Researcher: The surface this binder covers is a mostly helical face of a cyclic nucleotide-binding domain-containing protein from Actinomycetota. The binder is a 64-residue minibinder.

Target sequence: MVAKTPVEMLAAVDLFTVLTKKEVKKIHDAGKDVQFRAGRTIVSEGETGVGFHLIMQGKAKVTVNGRLRATLGPGDYFGEMAIIDRGPRSATVTAETDVQTLGIASWDFMPVLSENFEMCRKIMVELSRRLRGAEKSLTH

Starting binder sequence: MKRKLTDEEREFLIKAVRKLKKSFTDFKDNLERTGKGSPKLIEFIKERIKELEEQLKALKEAQQ

Structure prediction before any mutation:
Amino acid sequence: MVAKTPVEMLAAVDLFTVLTKKEVKKIHDAGKDVQFRAGRTIVSEGETGVGFHLIMQGKAKVTVNGRLRATLGPGDYFGEMAIIDRGPRSATVTAETDVQTLGIASWDFMPVLSENFEMCRKIMVELSRRLRGAEKSLTH
Amino acid sequence: MKRKLTDEEREFLIKAVRKLKKSFTDFKDNLERTGKGSPKLIEFIKERIKELEEQLKALKEAQQ
Repeated sequence: MVAKTPVEMLAAVDLFTVLTKKEVKKIHDAGKDVQFRAGRTIVSEGETGVGFHLIMQGKAKVTVNGRLRATLGPGDYFGEMAIIDRGPRSATVTAETDVQTLGIASWDFMPVLSENFEMCRKIMVELSRRLRGAEKSLTH
Repeated sequence: MKRKLTDEEREFLIKAVRKLKKSFTDFKDNLERTGKGSPKLIEFIKERIKELEEQLKALKEAQQ
């Protein structure tokens, strides 16, 4: 058993690495435990997603156009753009076993971000930086 | 510029920039609608949106 706390697991989320531990705790406290039975589709490709999910227990599959892209387990996550984005999901995530997540809806993020200017600034700068990095990689 | 983007690469980036711009815009609009978010935060988000608009315009002009 790998014994990381939910806050420690959340702090390792790539987008949240720019945040302090105190800031990550505020995000954690806005979340809820969510349960999915094996076989349940958690999010569908093209669907308007409403949340970020950090897997606490179980395994899930990520597919795009029916093709397996990844298998997720404890500590893995999906939907980090849900912090500020209600747009359609780019992949389907299906519970392979029973799955428990720390789930955080975009509207649960709103109070956290609106009340914490520095957190919001860090997240938006990091998202912008990633987009510029992707463009730079393509232009060499 | 280092090299020219292919049409496929350019369209991919255009879609990515549009998606992020929409996300920041939707977030800003929600803060304004609900009365959450300080004037300083709203202005910061507007500046981020403006930067994305400029990037989008540059990508579209290279397409022409």

How do they fit together?

Modeller: Every structure and binding effect here is computed, and none is measured. On the binder's first helix, L13, V17 and L20 follow the target from L138 back to L127, while F24 and F27 cover a hydrophobic patch that includes target I84, M110, L113 and M124. From the second helix, L41, F44 and I45 lie against the region around target F117 and M124. All residues I number above 64 belong to the target.

Researcher: What does F27I+E51A do to binding?

Modeller: Binding is predicted to weaken, so the starting design remains the current lead. Binder F27 rests against target M110, L113, C120 and M124, while E51 only grazes R132. The variant cannot be placed reliably. Isoleucine may fill the patch less well than a ring, but either change could be responsible.

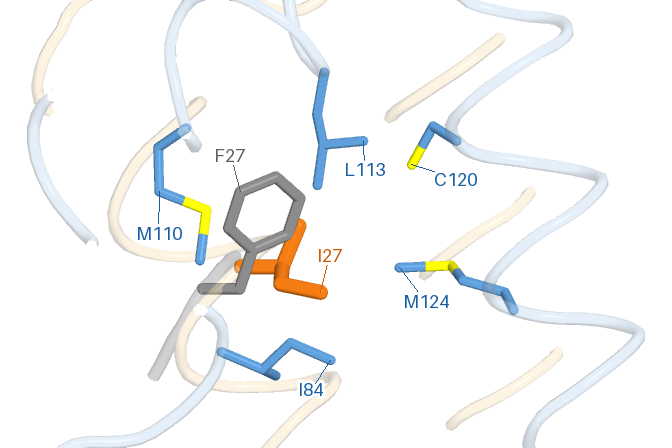
F27I is shown near target I84, M110, L113, C120 and M124, with the old side chain gray, the new one orange and target residues blue. Only one of the repeated predictions is pictured each time, with dashes for its possible hydrogen bonds; the text goes by what most predictions agree on, which may be fewer bonds.

Researcher: Should I prioritize N30F when choosing binders to make?

Modeller: No, predicted binding falls. N30, on the binder's first helix, touches target M110. Phenylalanine might seem a natural partner for methionine, but no dependable bound arrangement emerges. The ring may be too bulky for this edge of the interface.

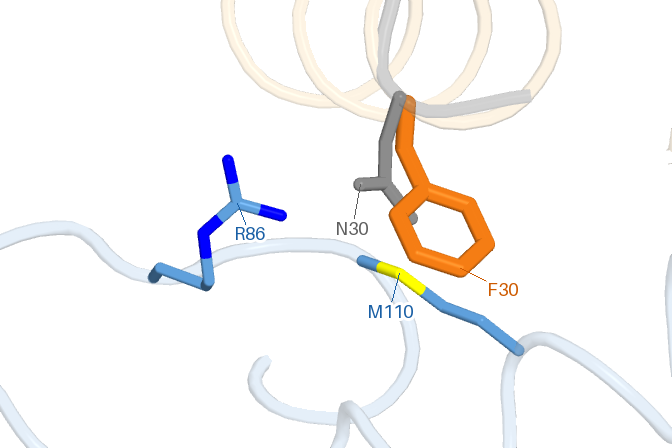
N30F is shown beside target R86 and M110.

Researcher: Is binding worse or better with L52Y?

Modeller: Worse, by prediction. L52, on the second helix, only brushes target L131, and where the tyrosine would sit is uncertain. A larger, more polar side chain could disturb the packing between the binder's own helices.

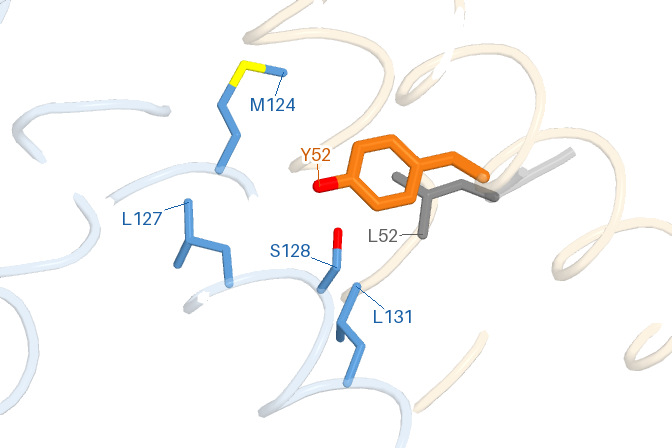
L52Y is shown with target M124, L127, S128 and L131.

Researcher: What consequence does D29E+L31N+I45T have?

Modeller: Modelled binding becomes stronger, and this variant becomes the current lead. Where binder L31 scarcely reaches target M110 and S114, N31 hydrogen-bonds to S114. T45 keeps the contact with M124, and position 29 has no steady partner either way. Binder F27 also gains S114, while F24 loses I84. Pairing an amide with the serine plausibly helps, though the three changes are not separated.

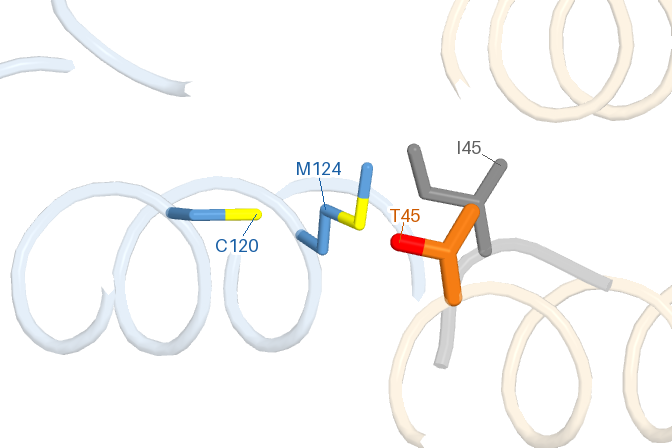
I45T is shown beside target C120 and M124.

Researcher: Does N31Q+F44W deserve priority?

Modeller: No, expected binding falls sharply. In the current lead, N31 bonds to target S114, and F44 lies against F117, R121 and M124. Both replacements are chemically similar but larger, so they may overrun a close fit. With no trustworthy placement, I cannot say which matters.

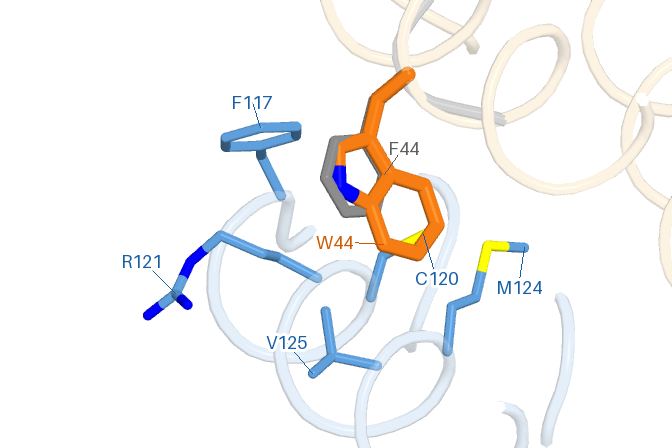
F44W is laid onto the earlier design's pose, near target F117, R121 and M124.

Researcher: Is F24Y+L41Q worse or better?

Modeller: Much worse in the prediction, with no clear binding position. Binder F24 contacts target M124 and L127, and L41 contacts S114, F117 and C120. Both changes bring polar groups to largely nonpolar surfaces, where shedding water may cost more than it returns.

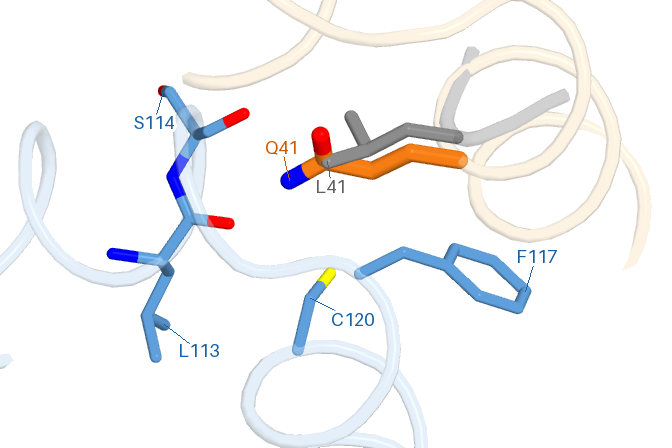
L41Q is laid onto the earlier design's pose, near target L113, S114, F117 and C120.

Researcher: What happens with R3Y+K19R+F24R?

Modeller: Predicted binding becomes far weaker. In the current lead, R3 hydrogen-bonds to the backbone of target L138 and T139, K19 forms a salt bridge with D85, and F24 covers M124 and L127. The new contacts are unresolved. I suspect the charge placed on that hydrophobic patch by R24, but it never appears alone.

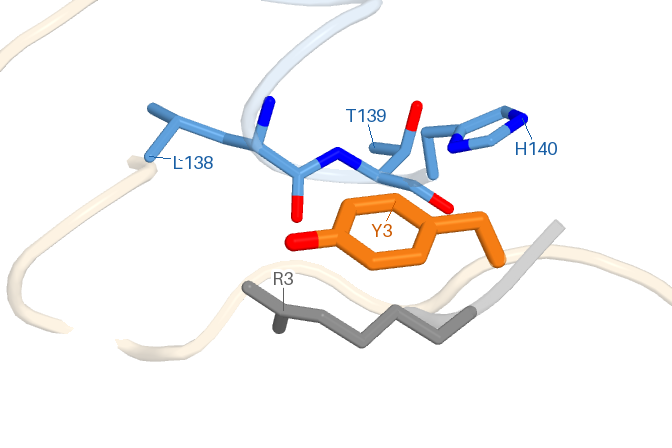
R3Y is laid onto the earlier design's pose, beside target L138, T139 and H140.

Researcher: Should I prioritize F44Y?

Modeller: No, computed binding drops steeply, and the binder has no convincing placement. The only addition is a hydroxyl on the ring that meets target F117, R121 and M124. That suggests the site lacks either room for it or a hydrogen-bond partner.

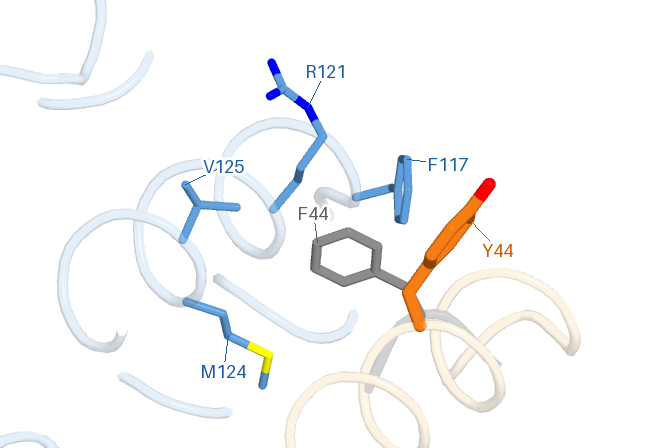
F44Y is laid onto the earlier design's pose, among target F117, R121, M124 and V125.

Researcher: Is binding worse or better with F24W+N30D?

Modeller: Much better, as modelled, and this is now the current lead. Binder W24 keeps target M124 and L127 and extends to I84 and M110. Position 30 has no steady contact just before or after the change, and binder R3 stops resting on T139. The broader ring probably helps by spanning more of the hydrophobic patch, although a contribution from D30 cannot be excluded.

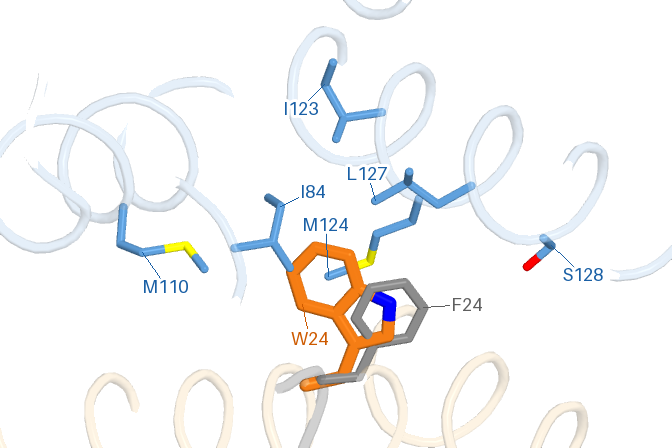
F24W is shown among target I84, M110, M124 and L127.

Researcher: What is the effect of L13I+F44L+T45L?

Modeller: Binding is expected to be far weaker. Binder L13 sits against target A134, E135 and L138, F44 now reaches V125 as well as F117, R121 and M124, and T45 touches M124. The variant's position is uncertain. All the replacements are hydrophobic, which suggests that shape matters as well as greasiness.

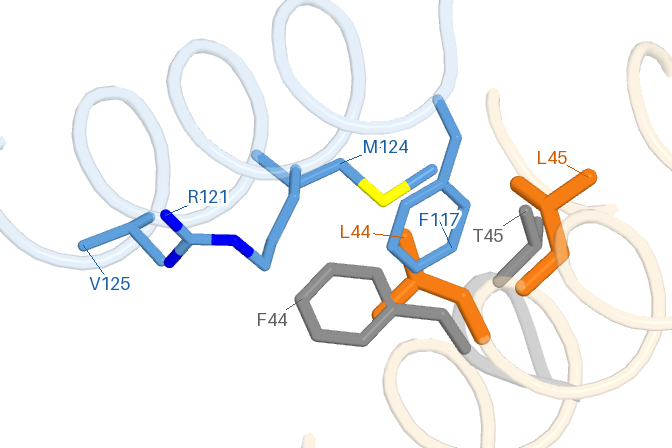
F44L+T45L is shown with target F117, R121, M124 and V125.

Researcher: Would you prioritize M1H+K2A+E51M?

Modeller: No, predicted binding falls a long way. Binder E51 hydrogen-bonds to target S128 and forms a salt bridge with R132, whereas M51 merely grazes R132. Binder R48 picks up V125 and a bond to S128. Near target T139 and H140, position 1 loses a faint contact and position 2 stays marginal. Losing the glutamate's polar pairings is the likeliest cause, though it is not isolated.

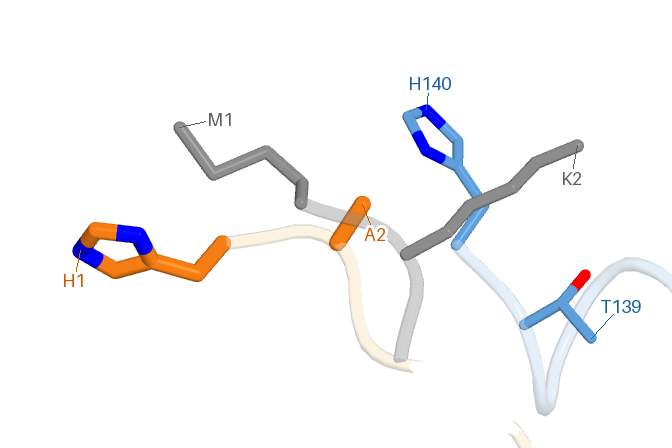
M1H+K2A is shown beside target T139 and H140.

Researcher: Does F44L+Q55Y bind worse or better?

Modeller: Far worse, by prediction, and its contacts cannot be assigned. It removes the binder's ring from the patch around target F117 and M124, and adds one at position 55, where glutamine lightly touches L131, R132 and E135. This variant cannot distinguish the two effects.

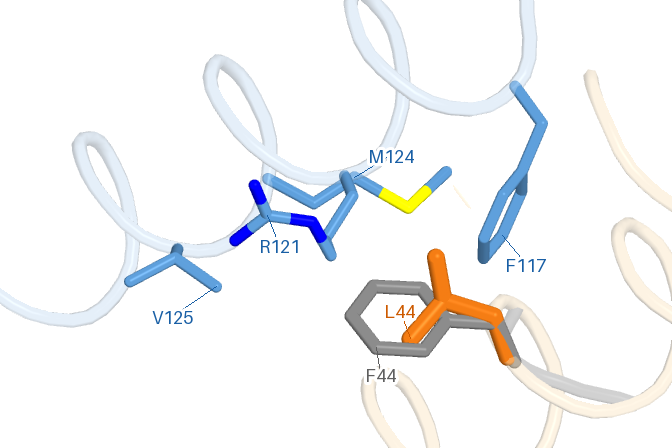
F44L is laid onto the earlier design's pose, near target F117, R121, M124 and V125.

Researcher: What does F27P+F44L do?

Modeller: Modelled binding becomes much weaker, without a reliable bound structure. Both binder rings flanking target M124 are gone, including the one covering M110, L113, S114 and C120. Proline also lacks the backbone hydrogen that a helix uses for bonding, so it may distort the first helix.

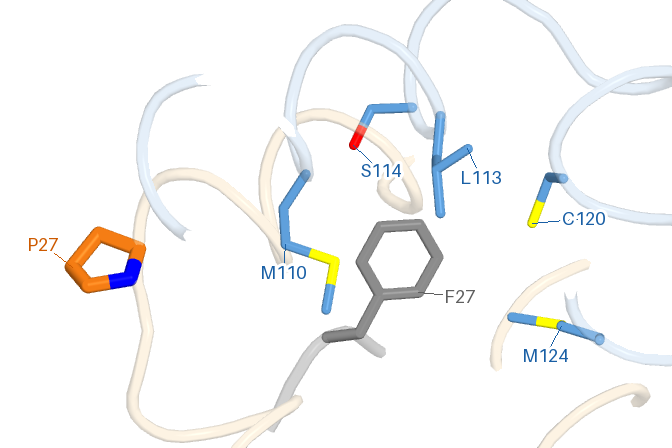
F27P is laid onto the earlier design's pose, near target M110, L113, S114, C120 and M124.

Researcher: Should I prioritize F44L by itself?

Modeller: No, expected binding falls sharply, and the placement is again doubtful. Leucine presumably cannot match the flat ring's coverage of target F117, R121, M124 and V125. This change alone could explain the large losses in the combinations containing it, so those say little about their other changes.

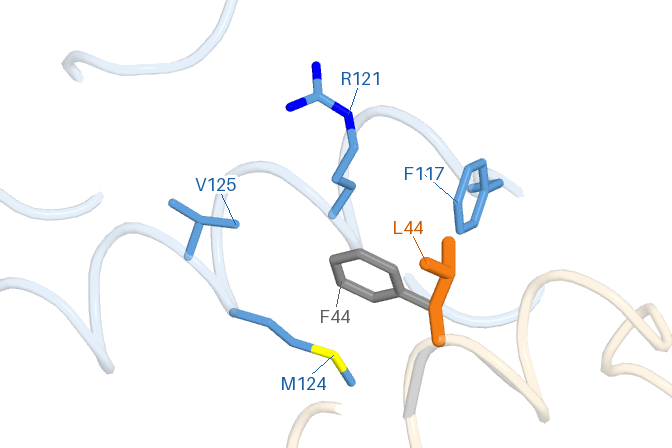
F44L alone is laid onto the earlier design's pose, among target F117, R121, M124 and V125.

Researcher: Is binding worse or better with E9T?

Modeller: Much better in the prediction, making this the current lead. Position 9, early in the first helix, touches target L138 with either side chain, and farther away binder Q55 gains contact with R132. A small, uncharged residue may suit a leucine neighbour better than glutamate does, but the contacts do not explain so large a gain.

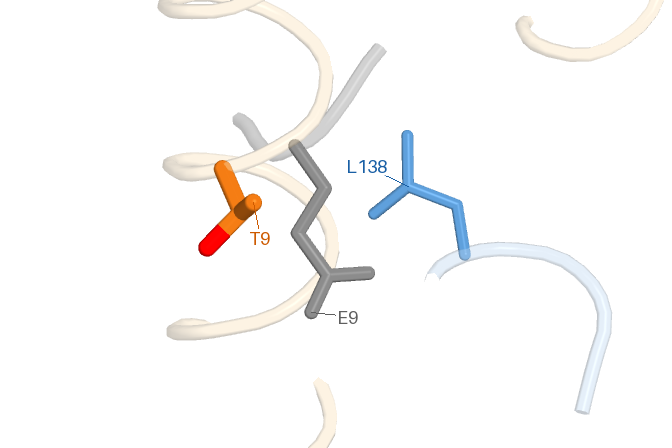
E9T is shown beside target L138.

Researcher: What consequence does K40R+R48K have?

Modeller: Computed binding becomes weaker. Both second-helix positions keep their charge and their partners, target F117 for position 40 and M124 for position 48. However, binder F44 loses its packing against V125, and Q55 against L131. Conservative swaps may therefore loosen the fit elsewhere along the helix.

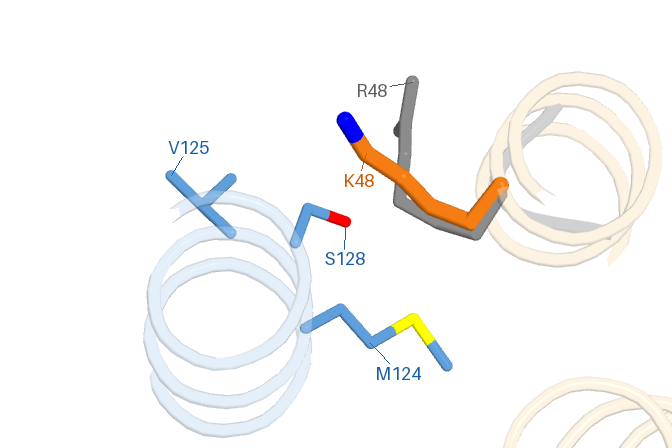
R48K is shown with target M124, V125 and S128.

Researcher: Is L13E+F27Y one to prioritize?

Modeller: No, predicted binding drops greatly, and no clear complex emerges. L13E puts a negative charge where the binder meets target A134, L138 and the negative E135. F27Y adds a hydroxyl by M110, L113 and M124. Charge repulsion, burial of a polar group or both could be at work.

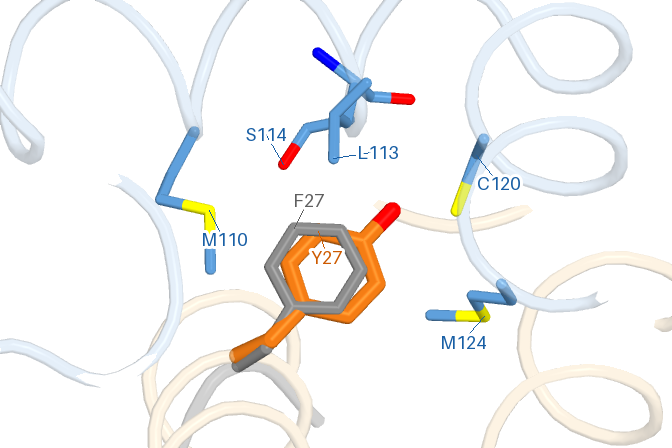
F27Y is laid onto the earlier design's pose, near target M110, L113, S114, C120 and M124.

Researcher: Is R10S+K19R+S23R worse or better?

Modeller: Neither; modelled binding is about the same, so the current lead stays. Binder R19 turns a contact with target D85 into a salt bridge and reaches G87 and P88. R23 keeps the bond to the I84 backbone and adds D85, R86 and M110, while E51 gains a bond to S128. Against that, R23 sits near the positive R86, S10 nearly loses L138, and Q55 no longer packs against E135. The gains and costs may cancel.

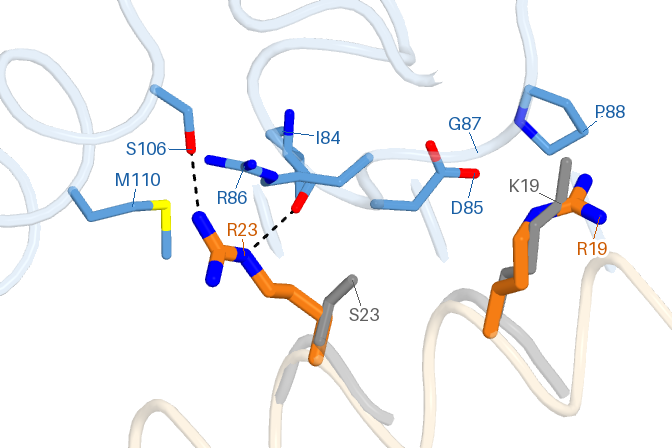
K19R+S23R is shown with target I84, D85, R86, G87, P88 and M110.

Researcher: What happens with V17G+N31D+R48M?

Modeller: Binding is predicted to become far weaker. In the current lead, V17 touches target L131, N31 bonds to S114, and R48 lies against M124. The variant's contacts are uncertain. Glycine removes a side chain and tends to destabilize helices, while the other changes alter charge, so any could contribute.

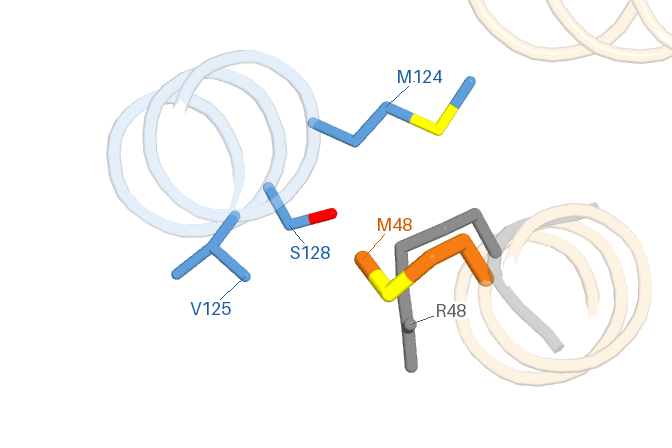
R48M is shown near target M124, V125 and S128.

Researcher: Which design comes out best overall?

Modeller: The one carrying E9T+F24W+D29E+N30D+L31N+I45T. It is predicted to bind far better than the start, and its interface is modelled with confidence.

Final binder sequence: MKRKLTDETREFLIKAVRKLKKSWTDFKEDNERTGKGSPKLIEFTKERIKELEEQLKALKEAQQ

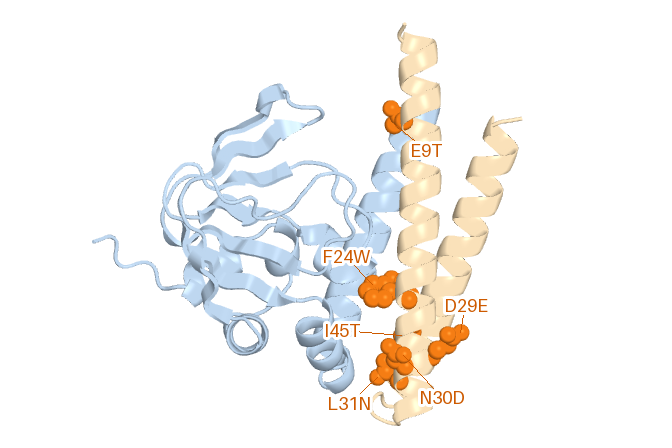
The whole final complex is shown with the target pale blue, the binder pale orange and the side chains that differ from the start as orange spheres.

Researcher: What does this target want from a binder?

Modeller: The predictions favor an aromatic core around target M124, made of binder W24, F27 and F44. The evidence is clearest for phenylalanine at 44, where tyrosine and leucine each cause a large predicted loss alone. Support for W24 and F27 comes from their contacts and from combined changes. Aliphatic L13, V17, L20 and L41 extend that hydrophobic surface.

Around the core, they favor threonine at 9 beside target L138, and designs with N31 bonding to S114, Q55 bonding to E135, and glutamate kept at 51 near S128 and R132. K40 and R48 fare better than the swapped pair.

They argue against adding charges or hydroxyls to the hydrophobic positions, shrinking the core rings, or putting proline or glycine in the first helix, though much of that rests on combined changes. Extra arginine contacts around target D85 bring no net predicted gain in the company tried, so a closely fitting core looks more valuable than a wider rim.